# Nanobody variants against a bacterial MazG domain

The target was the bacterial NTP pyrophosphohydrolase MazG putative catalytic core domain-containing protein.

Target sequence: MKKFDSNYKLLEDMYRDGYFPNFLVDKVKNLVQEVITLLETGERDLENIQRKFDEMTLAINDLEEEFEENDSELETAARESIGETVAYILEWFDIDIDVETAISEREW

Starting nanobody, numbered sequentially along the chain: QVQLQESGGGLVQSGGSLRLSCAASRNILILKEIGWYRQAPGNQRELVASISRRGITNYVDSVKGRFTISRDIAENTVYLQMNSLNPEDTAVYYCKGINTFARPPESYWGKGTQVTVSS

This is the structural model for those sequences.
């Protein structure tokens, strides 16, 4: 059973950028953490993992309105930060899913 | 906007070795693919080797067994180890990365590094 990298800072670029309110980035981080938590249990069935990523991604889609209400937006910098974070998670746990497939339900 | 900078080129005798580096200004995992290309005078730029985000490598037949592409994710650097060099490997070597999270997708090229193999 492998634990995620305790030194990796989830969504670091979004936190560093004042364009993204921290409390909203926290919501995205919590959704990403749910996938990490599943993988830490030893789950390796790719269909189950993809479903969990779909749940995460759809919930992030639902946050788009909150970002807009706070003078922000899930745009290229957010896409890159979320994509980078998910790609790192996939690499860390050796999951044979490309990040573009993992977050394919995104509307951002 | 990802800046790519190659280094490690130079003059080497036939049969020798060189290691090229491609340093990226950002995390290389945002790039769908990073590749090494080369261009000799009078020729078109051609793919030499590539590595995908998942670490899957591809090589053109003329370099298989002699060249190895690798990466260090923590250092945001991609390498090309070139062994058993021959004069036909003489070219400017370029690093290219593709960012599909940008809309529209963006390609980034380094400035190139000269590799010259003497007989």
């Amino acid at each position: 059973m492998k634990k995620f990298d305790s030194n990796y800072k989830l969504l670091e670029d979004m936190y560093r950028d004042g364009y993204f309110p921290n409390f909203l980035v926290d919501k995205v981080k919590n959704l990403v953490q749910e996938v990490i938590t599943l993988l830490e249990t030893g789950e390796r069935d790719l269909e189950n993992i993809q479903r969990k990523f779909d749940e995460m991604t759809l919930a992030i889609n639902d946050l788009e309105e909150e970002f807009e209400e706070n003078d922000s937006e899930l745009e290229t910098a957010a896409r890159e930060s979320i994509g980078e974070t998910v790609a790192y998670i996939l690499e860390w746990f050796d999951i044979d899913i490309d990040v573009e497939t993992a977050i394919s339900e995104r509307e951002w | 906007q990802v800046q790519l900078q190659e280094s490690g080129g130079g003059l080497v005798q036939s049969g020798g070795s060189l290691r090229l580096s491609c340093a990226a200004s950002r995390n290389i995992l945002i790039l769908k693919e990073i590749g090494w290309y080369r261009q000799a005078p009078g020729n078109q730029r051609e793919l030499v080797a590539s590595i995908s985000r998942r670490g899957i490598t591809n090589y053109v037949d003329s370099v298989k067994g002699r060249f190895t592409i690798s990466r260090d994710i923590a250092e945001n650097t991609v390498y090309l180890q070139m062994n058993s060099l021959n004069p036909e490997d003489t070219a400017v070597y370029y690093c290219k990365g593709i960012n599909t999270f940008a809309r529209p997708p963006e390609s980034y090229w380094g400035k190139g590094t000269q590799v010259t193999v003497s007989s």

All structures and binding outcomes described here were computed, and none was measured.

## 1. R103Y

The CDR3 substitution R103Y was predicted to strengthen binding. Binder Arg103 had rested against target Arg79 and hydrogen-bonded to the backbone of target Trp108, but its charge lay close to those of target Arg79 and Arg106. Tyrosine kept the Arg79 contact and hydrogen-bonded to Arg106 instead, so relief of charge repulsion probably contributed. This variant became the parent, the best design so far and the basis for further substitution.

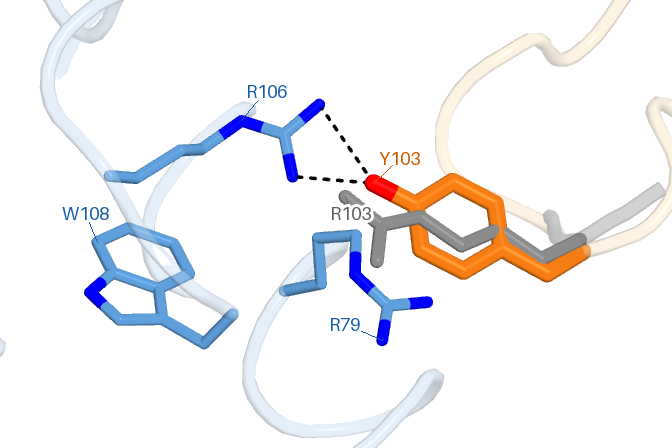
R103Y is shown with the old side chain in gray, the new one in orange, and target Arg79, Arg106 and Trp108 in blue. Dashes in these pictures mark polar contacts in a single prediction; the discussion ignores those that don't recur across predictions.

## 2. N27S

With N27S in CDR1, the modelled interface improved. Serine lay against target Glu84, as asparagine had. Binder Leu29 exchanged its contact with target Glu91 for one with Tyr88, binder Arg71 gained a salt bridge to Glu91, and binder Arg26 lost one to Glu84. The smaller side chain may have let the loop settle more comfortably, and Ser27 was carried forward.

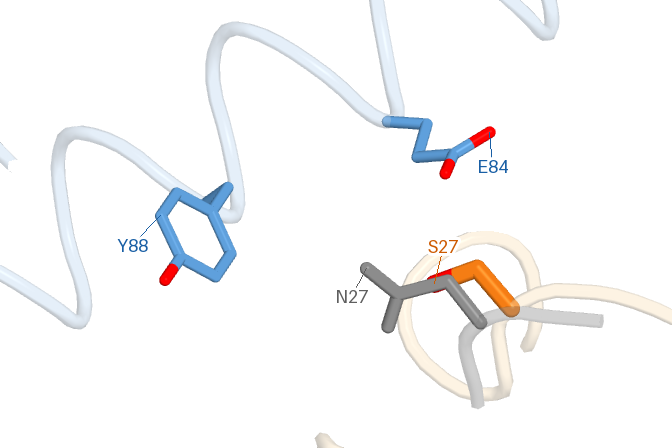
N27S is shown with target Glu84 and Tyr88.

## 3. S27N, I30L, Y103R and E106K

The variant combining S27N and I30L in CDR1 with Y103R and E106K in CDR3 came out behind in the prediction. Binder Leu30 met target Glu80 more fully than isoleucine had, while binder position 106 made no lasting contact with either side chain. The other substitutions reversed both earlier gains and returned a positive charge to the vicinity of target Arg79 and Arg106. These reversions could account for the decline, although no effect was isolated. The parent was retained.

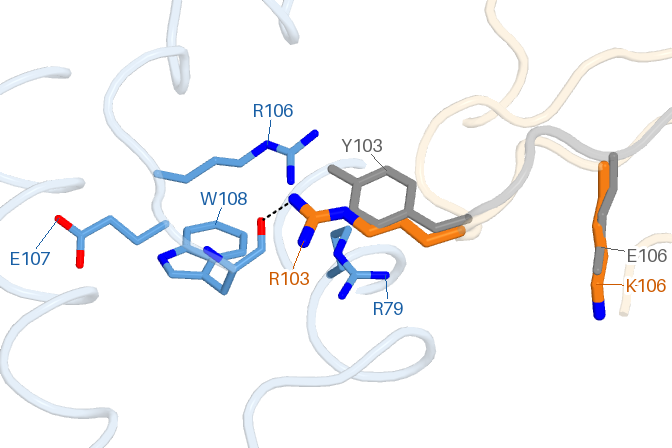
Y103R and E106K are shown with target Arg79, Arg106, Glu107 and Trp108.

## 4. R53V

R53V, in CDR2, was computed to be strongly unfavorable and was discarded. Binder Arg53 had formed salt bridges with target Asp98 and Glu100 and lain against Val99. Valine, short and uncharged, kept none of these contacts, suggesting that this acidic patch called for both reach and positive charge.

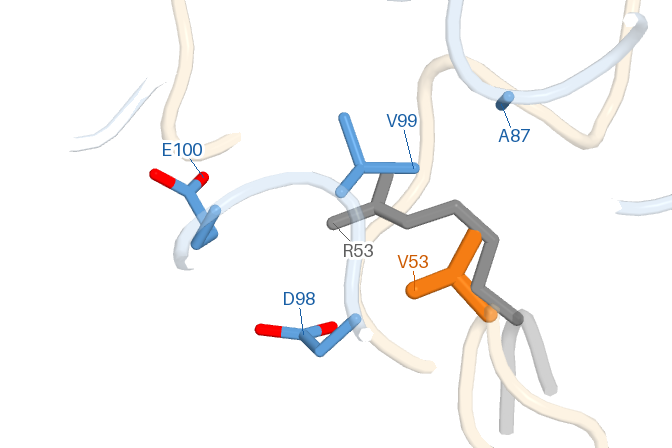
R53V is shown with target Ala87, Asp98, Val99 and Glu100.

## 5. S52T, I56S, A102P and Y103R

Together, S52T and I56S in CDR2 and A102P and Y103R in CDR3 were favored by the calculation. Binder positions 52 and 56 had no consistent target contact before or after. Binder Pro102 sat against target Thr76, which alanine had only grazed, and Arg103 recovered its hydrogen bond to the target Trp108 backbone along with its like-charged neighbors.

Elsewhere, binder Arg54 gained a salt bridge to target Glu91 and a contact with Ile97. Binder Arg53 lost its bridge to target Glu100, and binder Phe101 withdrew from target Val99 and Glu100. Proline may have helped by stiffening the loop, but no single substitution could be credited. All four passed into the new parent.

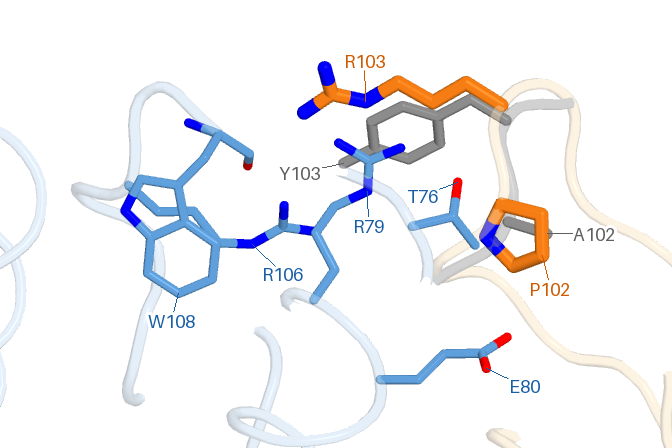
Y103R and A102P are shown with target Thr76, Arg79, Glu80, Arg106 and Trp108.

## 6. S27N

On its own, S27N was predicted to weaken binding. Asparagine kept serine's contact with target Glu84 and added a hydrogen bond to it, while binder Ile30 moved from Glu84 to Glu80. These contacts did not explain the decline, but the result agreed with the earlier preference for serine, which was kept.

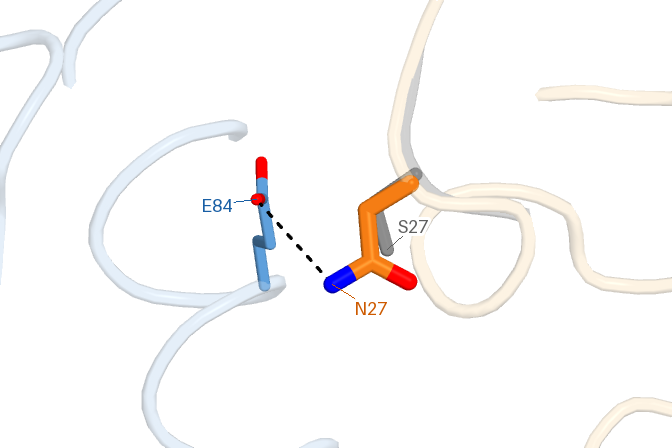
S27N is shown with target Glu84.

## 7. P102S

The modelled interface deteriorated with P102S. Serine only brushed target Thr76, and binder Arg54 lost its contact with target Ile97. Binder Arg26 and Phe101 gained contacts, but evidently not enough to compensate. Proline's ring probably supplied useful packing or loop rigidity, and it stayed in the parent.

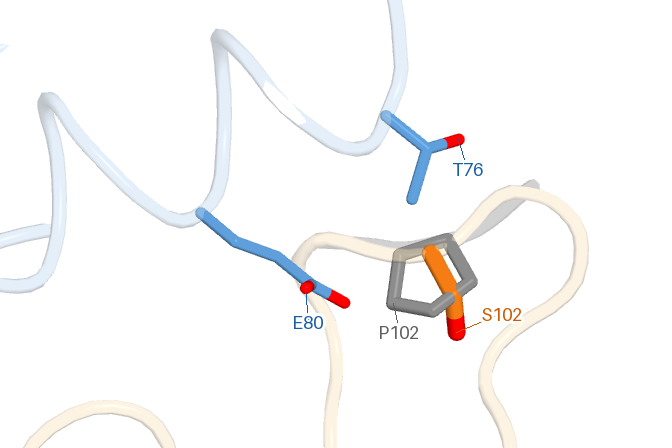
P102S is shown with target Thr76 and Glu80.

## 8. R103F

R103F was disfavored by the calculation. Phenylalanine still lay against target Arg79 and removed the charge repulsion, but it gave up the hydrogen bond to the target Trp108 backbone and could not make tyrosine's bond to Arg106. Binder Arg53 regained target Glu100, while binder Arg54 lost Ile97. Although tyrosine had been tested in a different parent, the comparison suggested that hydrogen bonding mattered here as well as charge. Arg103 was retained.

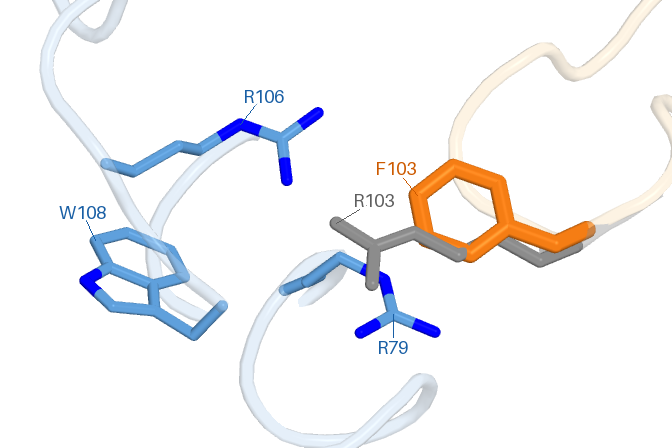
R103F is shown with target Arg79, Arg106 and Trp108.

## 9. R26H, R53I, R54I and N99A

A variant carrying R26H, R53I, R54I and N99A came out far behind in the prediction and was not kept. In CDR1, His26 lost arginine's salt bridges to target Asp13 and Glu80, and in CDR3, Ala99 lost asparagine's hydrogen bond to Glu80. The nanobody shifted, and the CDR2 isoleucines left the acidic loop around target Asp96 and Asp98 for the region of Tyr88 and Glu91. This new packing apparently could not replace the polar contacts, though the loss could not be apportioned among the substitutions.

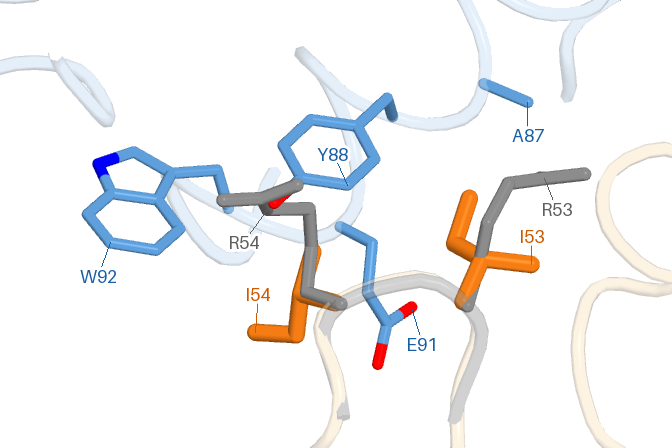
R54I and R53I are shown with target Ala87, Tyr88, Glu91 and Trp92, with the parent laid onto the new pose.

## 10. S27N, L31F, P102S and S107T

The combination of S27N, L31F, P102S and S107T was computed to be highly unfavorable. Binder positions 31 and 107 stayed clear of the target, and Asn27 still met target Glu84. Ser102 only skimmed target Thr76, Arg79 and Glu80, and binder Arg54 lost target Glu91 and Ile97. S27N and P102S had each been disfavored alone, so their costs may have accumulated, though indirect effects of the other two remained possible. The parent stood.

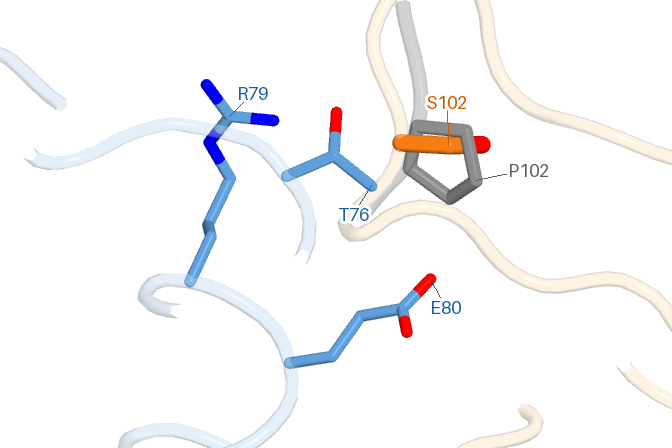
P102S is shown with target Thr76, Arg79 and Glu80.

## 11. R54I

R54I alone was predicted to weaken binding greatly and was dropped. Binder Arg54 had formed salt bridges with target Glu91 and Asp96, hydrogen-bonded to the Ile95 backbone, and lain along Ile97 and Asp98. Isoleucine instead settled against target Tyr88, Glu91 and Trp92. The pose shifted, and binder Arg53 lost its bridge to target Asp98, suggesting that Arg54 held CDR2 in register with the acidic loop.

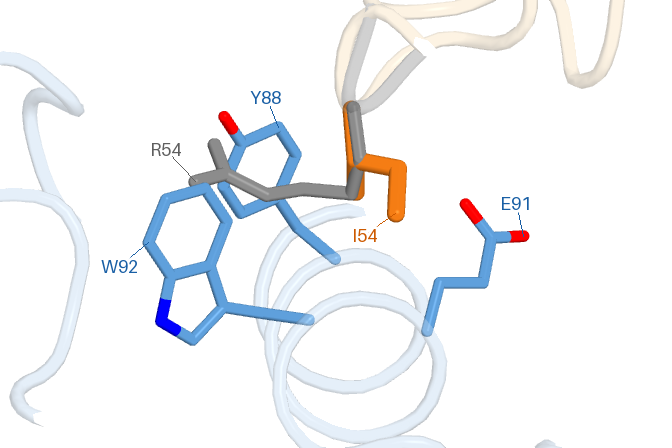
R54I is shown with target Tyr88, Glu91 and Trp92, with the parent laid onto the new pose.

## 12. N99H

With N99H, the modelled interface deteriorated sharply. Binder Asn99 had hydrogen-bonded to target Glu80, but the variant could not be placed reliably, leaving its contacts unknown. The bulkier ring may not have fitted the geometry of that bond. Asparagine was kept.

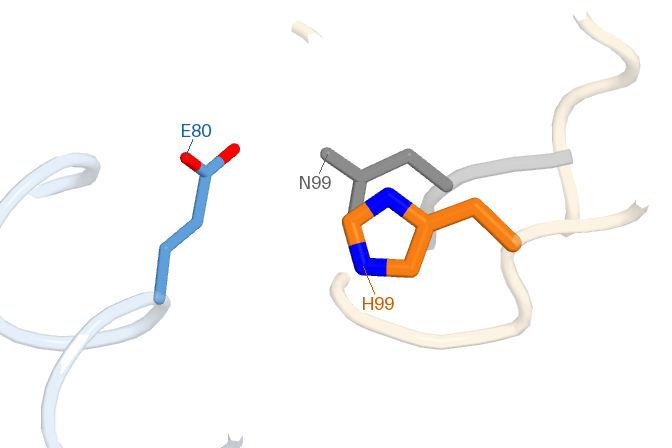
N99H is shown with target Glu80.

## 13. S27G, L29I, R53E and R54E

The set S27G, L29I, R53E and R54E was strongly disfavored by the calculation and was not adopted. No dependable binding position emerged. In the parent, Ser27 had touched target Glu84, and Leu29 had met Ala87 and Tyr88. Reversing the CDR2 charges would set glutamates against target Glu91, Asp96 and Asp98, making repulsion a likely, though not isolated, cause.

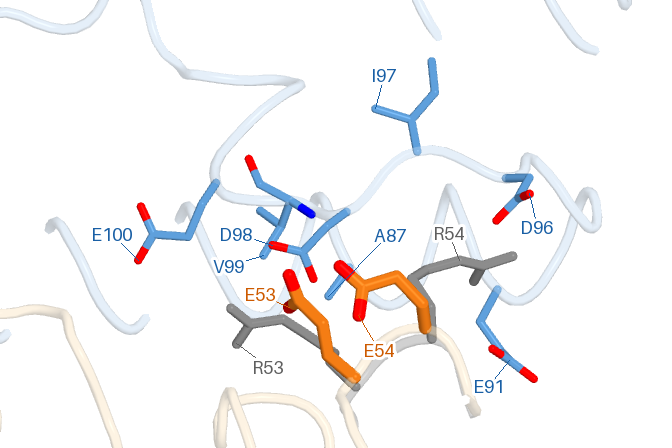
R54E and R53E are shown on the parent's pose with target Glu91, Asp96, Asp98 and Glu100.

## 14. F101P

F101P came out far behind in the prediction, with no trustworthy pose, and was discarded. Binder Phe101 had covered target Arg79, Glu80 and Gly83 and hydrogen-bonded to Arg79 through its backbone. Glycine's lack of a side chain leaves room for a large ring on a helix surface. Proline probably failed to fill that space and may also have distorted the backbone.

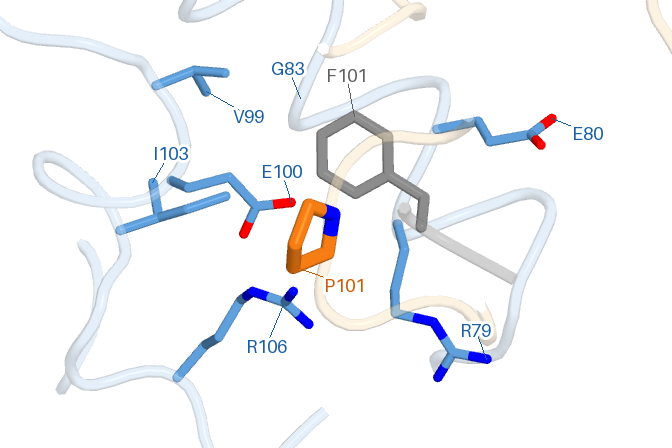
F101P is shown on the parent's pose with target Arg79, Glu80 and Gly83.

## 15. S27N, R53M, F101Q and P102H

Combining S27N, R53M, F101Q and P102H was predicted to weaken binding severely, and the parent was kept. The variant's placement was too uncertain to assign contacts. Methionine could not form the salt bridge to target Asp98, glutamine lacked the ring that covered target Gly83, and histidine displaced the proline at target Thr76. Each position had already proved sensitive alone, so several losses may have contributed.

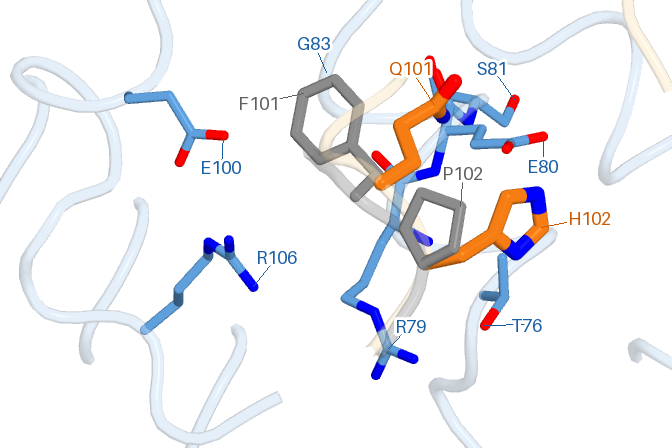
F101Q and P102H are shown on the parent's pose with target Thr76, Arg79, Glu80 and Gly83.

## 16. I30T, R54N, T100V and F101V

For I30T, R54N, T100V and F101V together, the modelled interface deteriorated markedly, and none was carried forward. No reliable pose was obtained. Binder Ile30 had touched target Glu84, and binder Thr100 had hydrogen-bonded to target Glu100, which valine's side chain cannot do. The variant also lacked the charge of Arg54 and the ring of Phe101, either of which might have explained the decline.

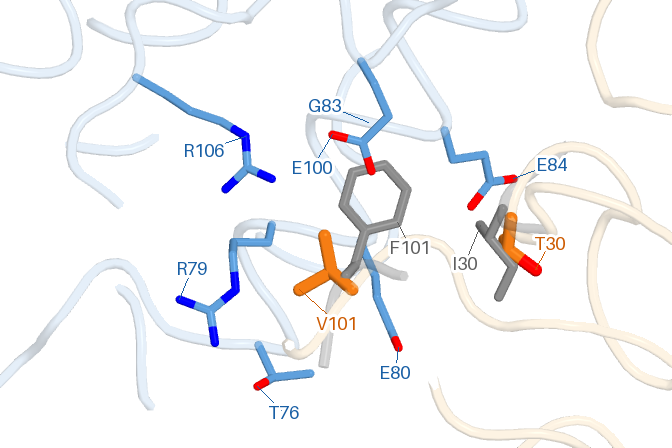
F101V and I30T are shown on the parent's pose with target Arg79, Glu80, Gly83 and Glu84.

## 17. R53M, T100Y, F101N and R103E

The calculation heavily disfavored the variant with R53M, T100Y, F101N and R103E, leaving the parent unchanged. Binder Glu103 might in principle have complemented target Arg79 and Arg106, but no credible pose was available to show this. Any benefit was presumably outweighed by losing the charge facing target Asp98, the small hydroxyl side chain facing target Glu100, or the ring over target Gly83.

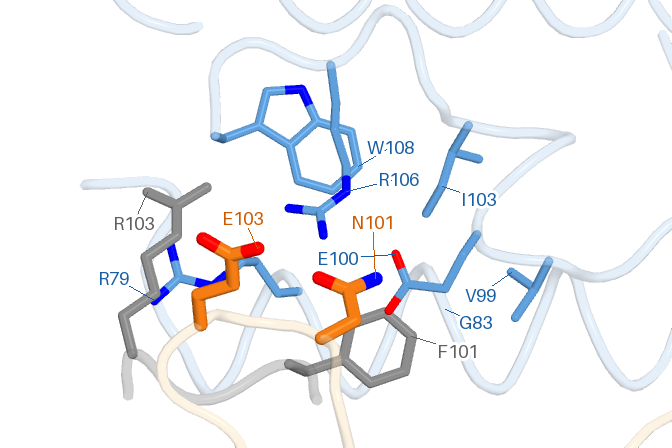
F101N and R103E are shown on the parent's pose with target Arg79, Gly83, Arg106 and Trp108.

## 18. S27E

S27E was computed to be very unfavorable and was not kept. Serine had rested against target Glu84, whereas the variant could not be positioned with confidence. Glutamate would bring both extra bulk and a like charge to that spot, consistent with a preference for a small, neutral residue.

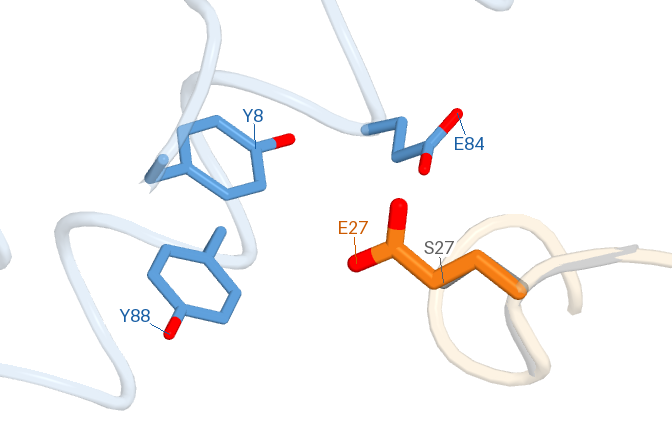
S27E is shown on the parent's pose with target Tyr8, Glu84 and Tyr88.

## 19. S27G, I30V, T100A and R103L

The variant bearing S27G, I30V, T100A and R103L came out far behind in the prediction, without a dependable pose, and was discarded. It trimmed the CDR1 side chains that met target Glu84 and removed the groups that hydrogen-bonded to target Glu100 and the Trp108 backbone. These losses may have added up, but their separate effects were unresolved.

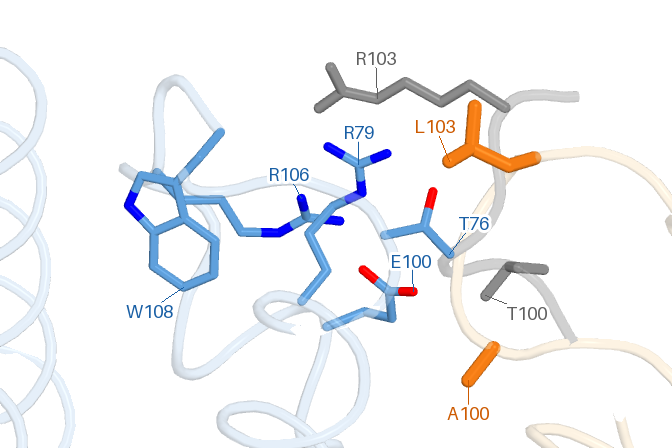
R103L and T100A are shown on the parent's pose with target Arg79, Glu100, Arg106 and Trp108.

## The best design and the target's preferences

Variant 5 was the best design overall. It differed from the start by N27S, S52T, I56S and A102P, had a confidently modelled interface, and was predicted to bind far more strongly.

Final sequence: QVQLQESGGGLVQSGGSLRLSCAASRSILILKEIGWYRQAPGNQRELVASITRRGSTNYVDSVKGRFTISRDIAENTVYLQMNSLNPEDTAVYYCKGINTFPRPPESYWGKGTQVTVSS

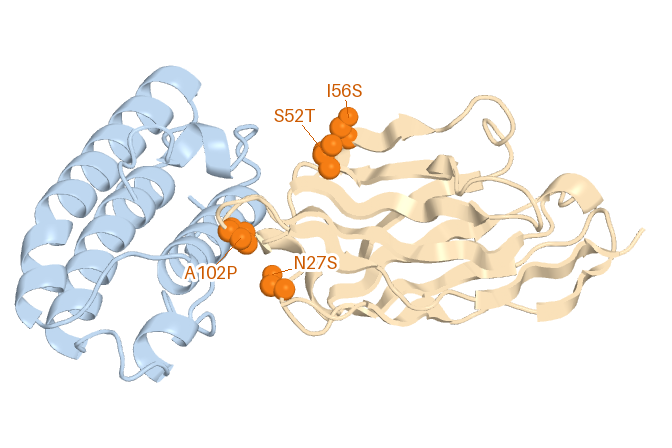
The final complex is shown with the target in pale blue, the binder in pale orange, and the side chains that differ from the start as orange spheres.

The predictions favored long, positive side chains against this largely acidic surface. The clearest cases were binder Arg53, facing target Asp98, and Arg54, facing Glu91 and Asp96. Binder Arg26 and the framework's Arg71 also formed salt bridges, with target Asp13 and Glu80 and with Glu91 respectively, but neither was varied alone.

In CDR3, the predictions favored asparagine at 99 to bond with target Glu80, phenylalanine at 101 over Gly83, and proline at 102 against Thr76. Binder Thr100 bonded to target Glu100, though its importance was not isolated. Position 103 appeared to need hydrogen-bonding ability: tyrosine came out ahead of arginine in their only direct comparison, while phenylalanine fell behind. In CDR1, a small, neutral serine at 27 was preferred beside target Glu84, with binder Leu29 and Ile30 providing nearby packing.

The calculations argued against short hydrophobic residues at binder positions 53 and 54, acidic residues facing the target's carboxylates, larger side chains at 27 or 99, and replacement of Phe101 or Pro102.